User: The target is a methyltransferase domain-containing protein from Alphaproteobacteria, or possibly one domain of it: MSNADQVEYWNGPAGQKWVDQSDRLDAMLAPFADTVLARAGLKPDEFVMDIGCGAGALTLRAAAETGAGQGALGVDVSAPLIALARARAVASGAPARFELADASTYTASPAADIVISRFGVMFFDDPAAAFANIRQSVRQGGRMAFVCWQGLAVNDWALAPLQAAMPFLKEAPPPADPTAPGPFAFQDKDRVARILSDAGWANVAIDPVETAIVLPGDDALSTAGFMMQLGPLSRLLEAQGIDEAQVRDALIQLLQQHKAPDGRVTMKSACWRVTADNA

The starting minibinder is: DETELYYRLSFIAFGVIMKSDIPDEEKKKYRLEIYDMNADELLDFIENNDLFKDYTPEDLEKILEEFYNSF

In silico complex, binder last:
């Protein structure tokens, strides 16, 4: 599976689904933007590059923190997401720019002071080559901070839809390479450290961030519908000819077990928070 | 903790059922049964059902890892 296949995927129906869900995704993922930015320690007038920026939520926040100067630059392969990100920057007046580009081959000029990413770095065909290229966009003495998911086992937001689908599956999903591009490709923190070291990054530090996420939705139906868009479940169900409505109904039932006292659905999540230096 | 155990046991049971040689209609019956089980019931099911008799704990952990890596 090539990088071109990832570009095609994110520029097709999947990319449009993420555009439609962008406000909900931003709300759900806000704590991870918080933790990336807290660790980044942005200073006034720093130039920030955001990898896999999607619709630009993290980019816009970074731009607001650094203010004038070069601001923030978001890079993503998805044309529909970049279009939304640009519209958001115009509406907000934030000093953020966006490039429709592949971070594995794109190089910023002038170089950034820091690279950040919120779940945007797990999709490269050759991660070591990609992070080596990204390092060329960061000045000597600059830095990087990002989050990536731990494994499926510790992320209930991904497990619950699979649990709900289980009674209906006609066959087990085929085995896959756990290091293949995808949400969980960086689950092995020792592998992440080796990738970054091989790419020339120094002082690699990896910390767990374990937190509850609050799923958006005004009712169980809208919450379940949102969750079914979050992973490969829709493709799995289509491949096996399974009615998504049945799985959604099962998920609605399951969500009752995850309700907080205020009626909002919360679920366990775990990611790695990664920092490194371009020494 | 109890939620993590529930998901682990549920997916282990699912993986073994789906790898087994039993007829598809019996696989469907088991899938529906385990979906309605809690963690204690799942543990009892795994400990006492003949489908699991030849699996060591290491084998079961491998089943779970293969399932997780399918996504």
């Amino acid at each position: 599976m090539s990088n071109a296949d990832q570009v095609e995927y994110w520029n097709g129906p999947a990319g449009q689904k993420w555009v439609d869900q962008s406000d909900r995704l931003d709300a759900m993922l806000a704590p991870f933007a918080d933790t990336v930015l807290a660790r980044a320690g942005l200073k006034p007038d720093e130039f920030v590059m955001d990898i896999g920026c999607g619709a630009g939520a993290l980019t816009l926040r970074a731009a607001a923190e650094t203010g004038a100067g070069q601001g923030a630059l978001g890079v993503d392969v998805s044309a529909p997401l970049i279009a939304l990100a640009r519209a958001r920057a115009v509406a907000s007046g934030a000093p953020a720019r966006f490039e429709l580009a592949d971070a594995s081959t794109y190089t910023a000029s002038p170089a950034a002071d820091i690279v950040i990413s919120r779940f945007g770095v797990m999709f490269f065909d050759d991660p070591a080559a990609a992070f080596a290229n990204i390092r060329q966009s960061v000045r000597q003495g600059g830095r990087m901070a990002f989050v990536c998911w731990q494994g499926l086992a510790v992320n209930d937001w991904a497990l619950a839809p699979l649990q709900a689908a289980m009674p209906f599956l006609k066959e087990a999903p085929p085995p896959a390479d756990p290091t293949a591009p995808g949400p969980f490709a960086f689950q092995d923190k020792d592998r992440v450290a080796r990738i970054l070291s091989d790419a020339g990054w120094a002082n690699v530090a990896i910390d767990p961030v374990e937190t509850a996420i609050v799923l958006p939705g005004d009712d169980a139906l809208s919450t379940a519908g949102f969750m079914m868009q979050l992973g490969p479940l829709s493709r799995l169900l289509e491949a096996q000819g399974i009615d998504e409505a049945q799985v959604r109904d099962a998920l609605i039932q399951l969500l009752q077990q995850h309700k907080a006292p205020d009626g909002r659905v919360t679920m366990k999540s775990a990611c790695w928070r990664v920092t490194a230096d371009n020494a | 903790d109890e939620t993590e155990l529930y998901y682990r046991l549920s997916f282990i049971a699912f993986g073994v059922i789906m790898k087994s040689d039993i007829p598809d209609e019996e696989k469907k019956k088991y899938r529906l049964e385990i979906y309605d089980m809690n963690a204690d019931e799942l543990l009892d099911f795994i400990e006492n059902n003949d489908l699991f008799k030849d699996y060591t704990p290491e084998d079961l952990e491998k089943i779970l890892e293969e399932f997780y890596n399918s996504f």

Where does it sit?

Advisor: On a largely nonpolar surface that includes the target's helical stretch from L159 to P167 and the proline-rich loop after it. Residues numbered up to 71 here are the binder's, and those above 150 are the target's. All structures and effects on binding are computed, not measured.

User: What would you expect R31A/I34M to do to binding?

Advisor: Probably weaken it. R31, on helix 2, hydrogen-bonds to the backbone of P167 and L169, which alanine's side chain cannot do. I34 has no stable target contact. The variant cannot be placed reliably, so its new contacts are unknown.

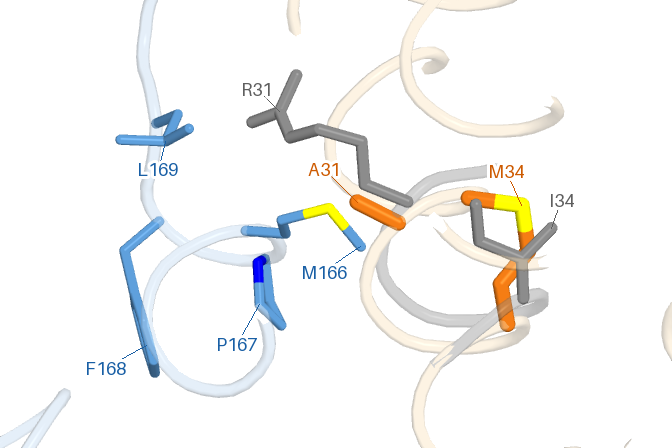
R31A/I34M near target M166 to L169, with old side chains gray, new ones orange and target residues blue. Dashes in these pictures mark polar contacts in a single prediction; the text follows the consensus of the predictions, so the two can differ.

User: What consequence does R31A have alone?

Advisor: Predicted binding becomes weaker, again with an uncertain pose. Losing the arginine is enough, presumably because its long side chain delivers hydrogen-bond donors to the target's backbone.

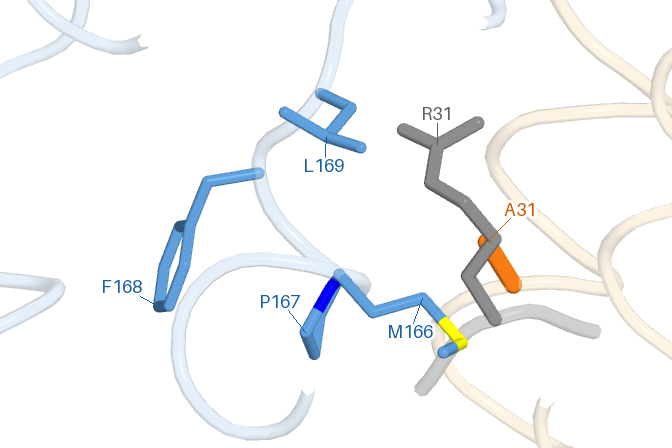
R31A near target M166, P167, F168 and L169.

User: Would F14L/F71Y be worth keeping?

Advisor: No, predicted binding declines sharply. F14, on helix 1, rests against M166 and L169, while the terminal F71 nestles among L152, L162, P173, P232 and L236. Leucine may cover too little, or tyrosine's hydroxyl may suit that greasy pocket poorly. Neither change is isolated, and there is no dependable pose.

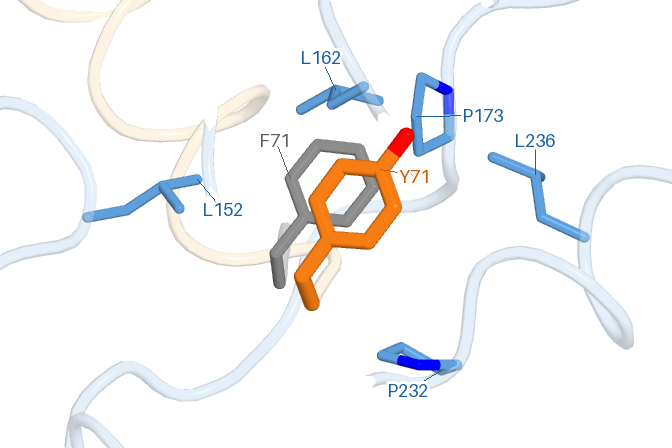
F71Y among target L152, L162, P173, P232 and L236.

User: Does binding survive N69Y intact?

Advisor: No, it is predicted to weaken. N69, on helix 4, lies against P178. A ring could in principle stack on proline, but the model settles on no clear arrangement, leaving the loss unexplained.

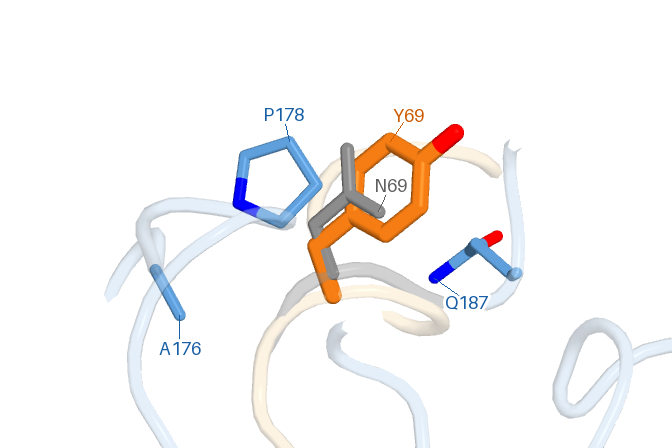
N69Y near target A176, P178 and Q187.

User: What would you expect from Y7Q/N69M?

Advisor: Probably weaker binding. Y7, on helix 1, covers L159, A160 and Q163 and hydrogen-bonds to H258. Glutamine offers less nonpolar surface, but the placement is uncertain and N69M could also be responsible.

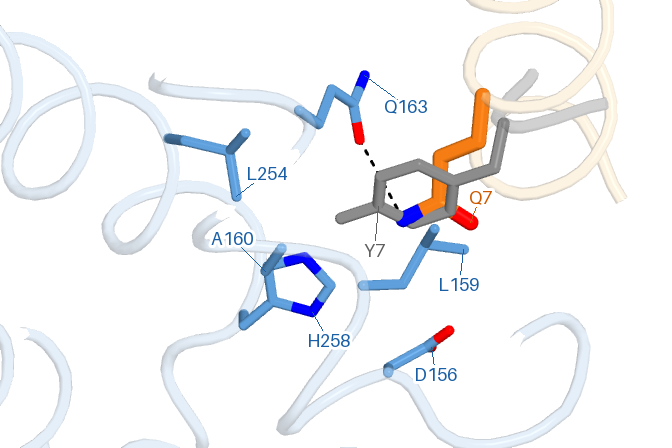
Y7Q near target L159, A160, Q163 and H258.

User: What consequence does Y7R have?

Advisor: Essentially none; predicted binding is about the same. Arginine gives up L159, A160 and H258, but forms a salt bridge with D156 and both touches and hydrogen-bonds to Q163. Y6 and S10 lose their own bonds to Q163. The gains seem to offset the losses, and the starting design remains the running best.

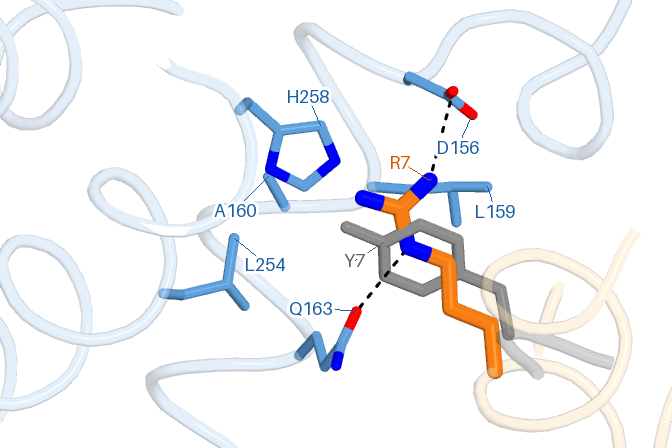
Y7R near target D156, L159 and Q163.

User: Is Y7E/N69Y worth adopting?

Advisor: No, predicted binding falls steeply, with no trustworthy pose. N69Y alone costs less, so glutamate appears to add harm. Its negative charge may be repelled by D156, the residue arginine pairs with.

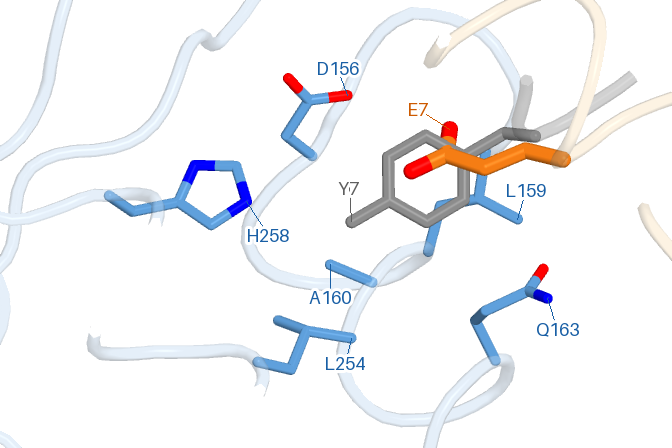
Y7E near target D156, L159 and Q163.

User: Does binding come through Y35F intact?

Advisor: Yes, and it improves in the prediction. Y35, on helix 2, touches Q163 and P167 and hydrogen-bonds to the backbone of A250. Phenylalanine gives up that bond and sits against P167 and A250, while Y6 gains contact with L254. The spot seems to favor a purely nonpolar ring. This variant becomes the running best.

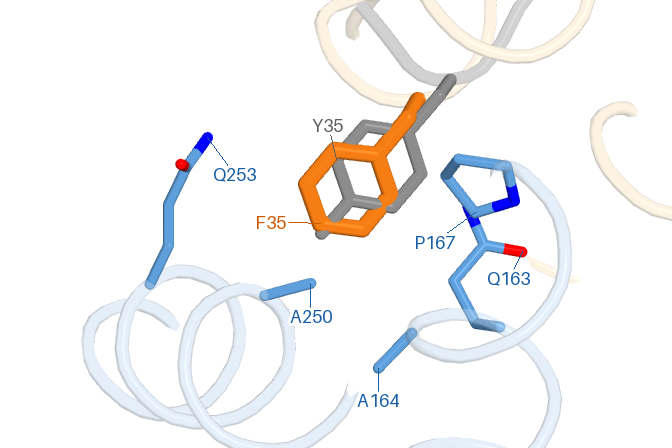
Y35F near target Q163, P167 and A250.

User: What would you expect on adding F14Y/M18F?

Advisor: Probably much stronger binding. Y14 keeps M166 and trades L169 for Q163, which it touches and hydrogen-bonds to. Further along helix 1, M18 reaches only E171, whereas F18 spreads over L169, E171 and A172. F35 also gains A164, and F67 gains P173. The two rings may complement each other, though this variant cannot divide the credit. Both go into the running best.

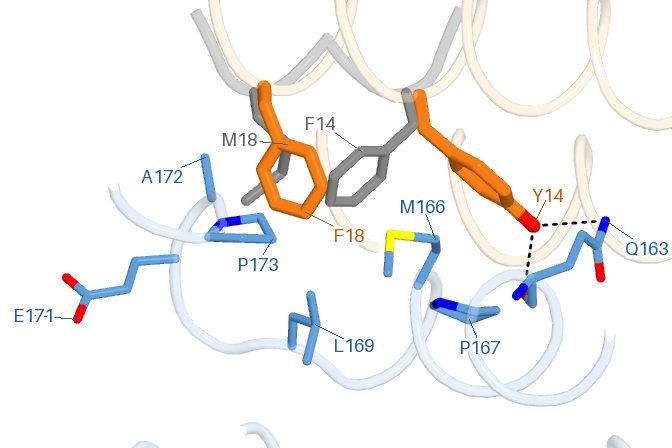
F14Y/M18F near target Q163, M166, L169, E171 and A172.

User: How does R31M/N69Y affect binding?

Advisor: It becomes much weaker in the prediction. Methionine still touches P167 but cannot make R31's hydrogen bonds to the backbone of M166, P167 and L169. N69 only grazes A176 and P178 in the running best; Y69 leans on P178 and forms a backbone-to-backbone hydrogen bond with A176. F67 loses P173. Losing arginine's bonds plausibly hurts, as with R31A, but N69Y may share the blame.

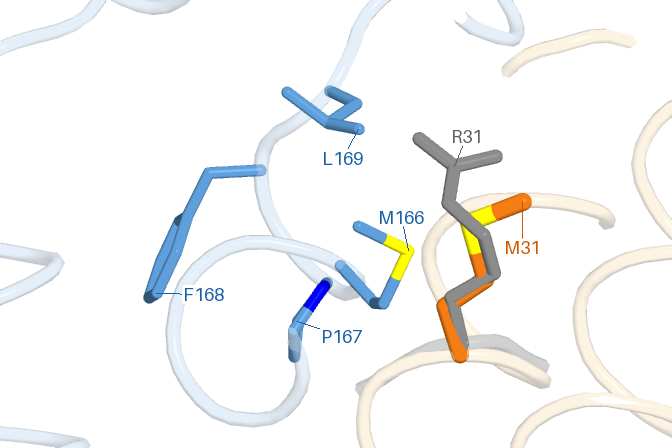
R31M near target M166, P167 and L169.

User: Would K28R/N69Y be worth keeping?

Advisor: No, predicted binding declines. K28, on helix 2, just brushes P167, and arginine finds no lasting partner. Y69 rests on P178, while Y14 loses its bond to Q163. The effect of K28R itself is unclear.

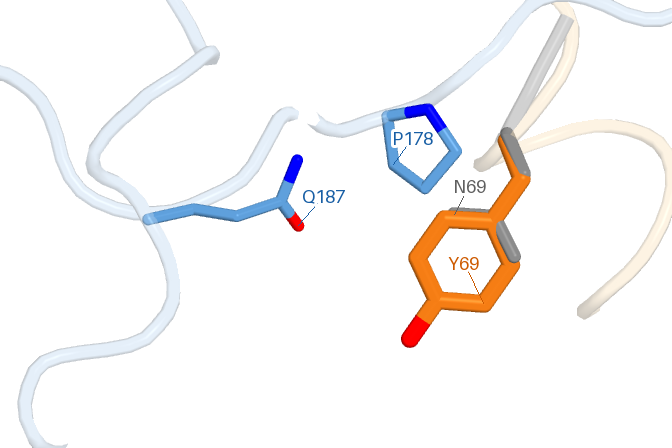
N69Y near target P178 and Q187.

User: Does binding survive the reversion F18M?

Advisor: Not intact; it is predicted to weaken. Methionine touches L169 and A172 but misses E171. Y14 loses Q163 and Y7 loses D156, although S70 gains a hydrogen bond to the backbone of P173. So F18 contributes in its own right, perhaps because a broad, rigid ring covers the loop better than a flexible chain.

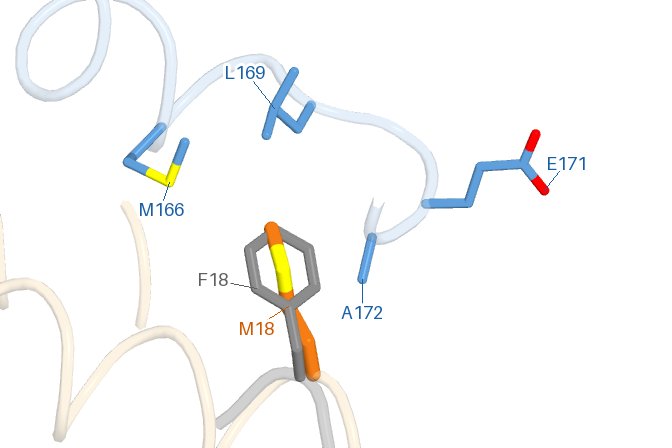
F18M near target L169, E171 and A172.

User: What should F35N do to binding?

Advisor: Probably weaken it greatly. In the running best, F35 spans Q163, A164, P167, A250, Q253 and L254; asparagine retains only P167. Helix 1 contacts change too, with Y6 losing L254 and F11 losing M166. A small polar side chain apparently cannot bridge these target helices.

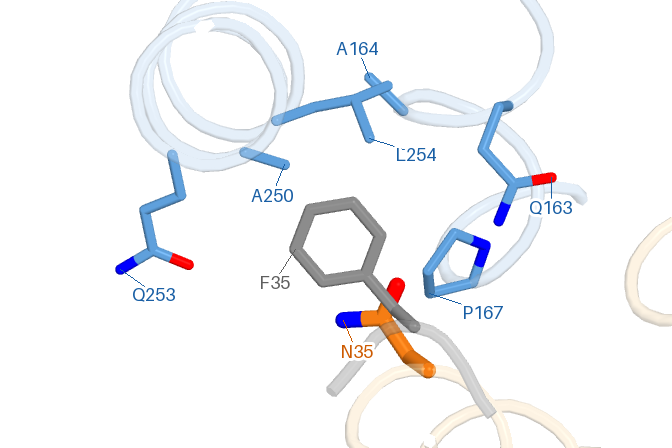
F35N near target Q163, A164, P167, A250, Q253 and L254.

User: What consequence does T3L/L32F have?

Advisor: Hardly any is predicted. T3, on helix 1, skims D156, whereas leucine meets Q257 and H258. On helix 2, F32 keeps leucine's contact with P167 and adds F168. Y14's bond to Q163 disappears. The added contacts bring no net gain, so neither change is carried forward.

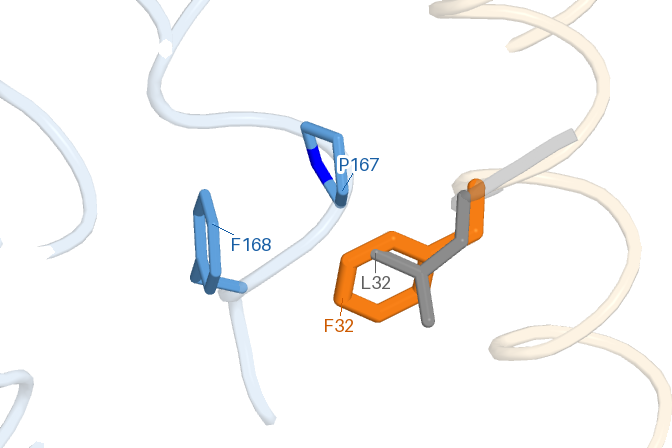
L32F beside target P167 and F168.

User: If L43R/N69Y were adopted, would it help?

Advisor: No, binding is expected to decline. Position 43, on helix 3, has no regular target contact with either side chain. Y69 touches P178 and Q187 and bonds backbone to backbone with A176, but the Y14–Q163 bond and the F35–A164 and F67–P173 contacts are lost.

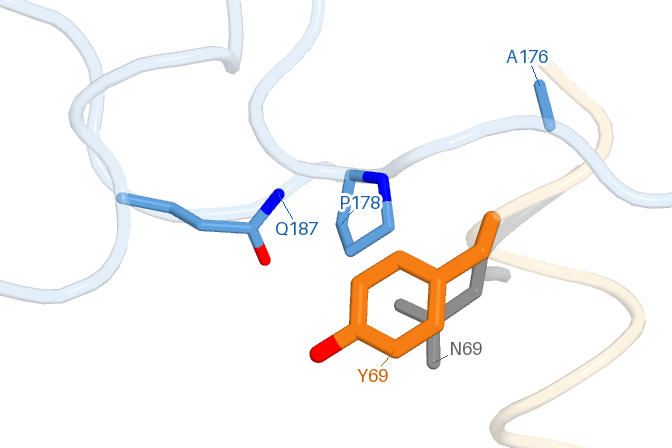
N69Y near target A176, P178 and Q187.

User: Does the running best withstand N69Y alone?

Advisor: No, predicted binding weakens. Y69 again gains the A176 backbone bond and lies on P178, while Y14 loses its bond to Q163, R31 its packing against P167, and F35 its contact with A164. A bulky ring at this edge may unsettle the central fit. Since R31M/N69Y fares worse still, R31M probably carries its own cost.

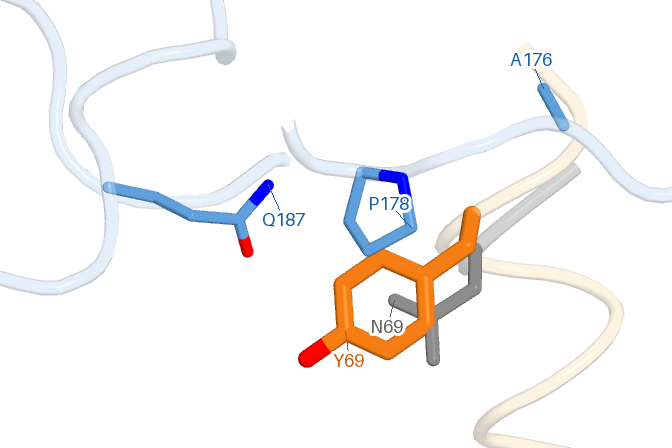
N69Y beside target A176, P178 and Q187.

User: Which design comes out best overall?

Advisor: The one carrying F14Y/M18F/Y35F, with a confidently modelled interface and far stronger predicted binding than the start: DETELYYRLSFIAYGVIFKSDIPDEEKKKYRLEIFDMNADELLDFIENNDLFKDYTPEDLEKILEEFYNSF

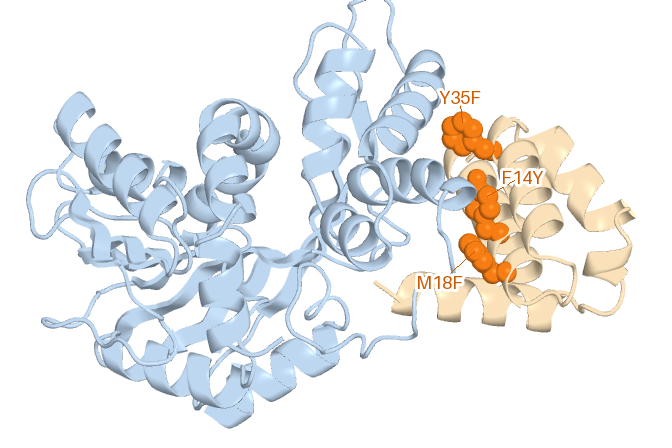
The final complex, with the target pale blue, the binder pale orange and the changed side chains as orange spheres.

User: What does this target want from a binder?

Advisor: The predictions favor aromatic rings over its nonpolar surface, supported by well-placed hydrogen bonds. The clearest preferences are phenylalanine at 35, between the target helices; phenylalanine at 18, over L169 to A172; and arginine at 31, bonding to the backbone around P167.

Y14 accompanies F18 in the best design and joins Y6 and S10 in bonding to Q163, though its separate value is untested. F11 covers the central target helix and F71 fills the leucine and proline pocket, but neither is varied alone. Position 7 accepts tyrosine or arginine.

The predictions argue against a small polar residue at 35, alanine or probably methionine at 31, tyrosine at 69, and probably a negative charge at 7. Extra contacts at the edges, as with T3L/L32F or N69Y, do not by themselves improve predicted binding.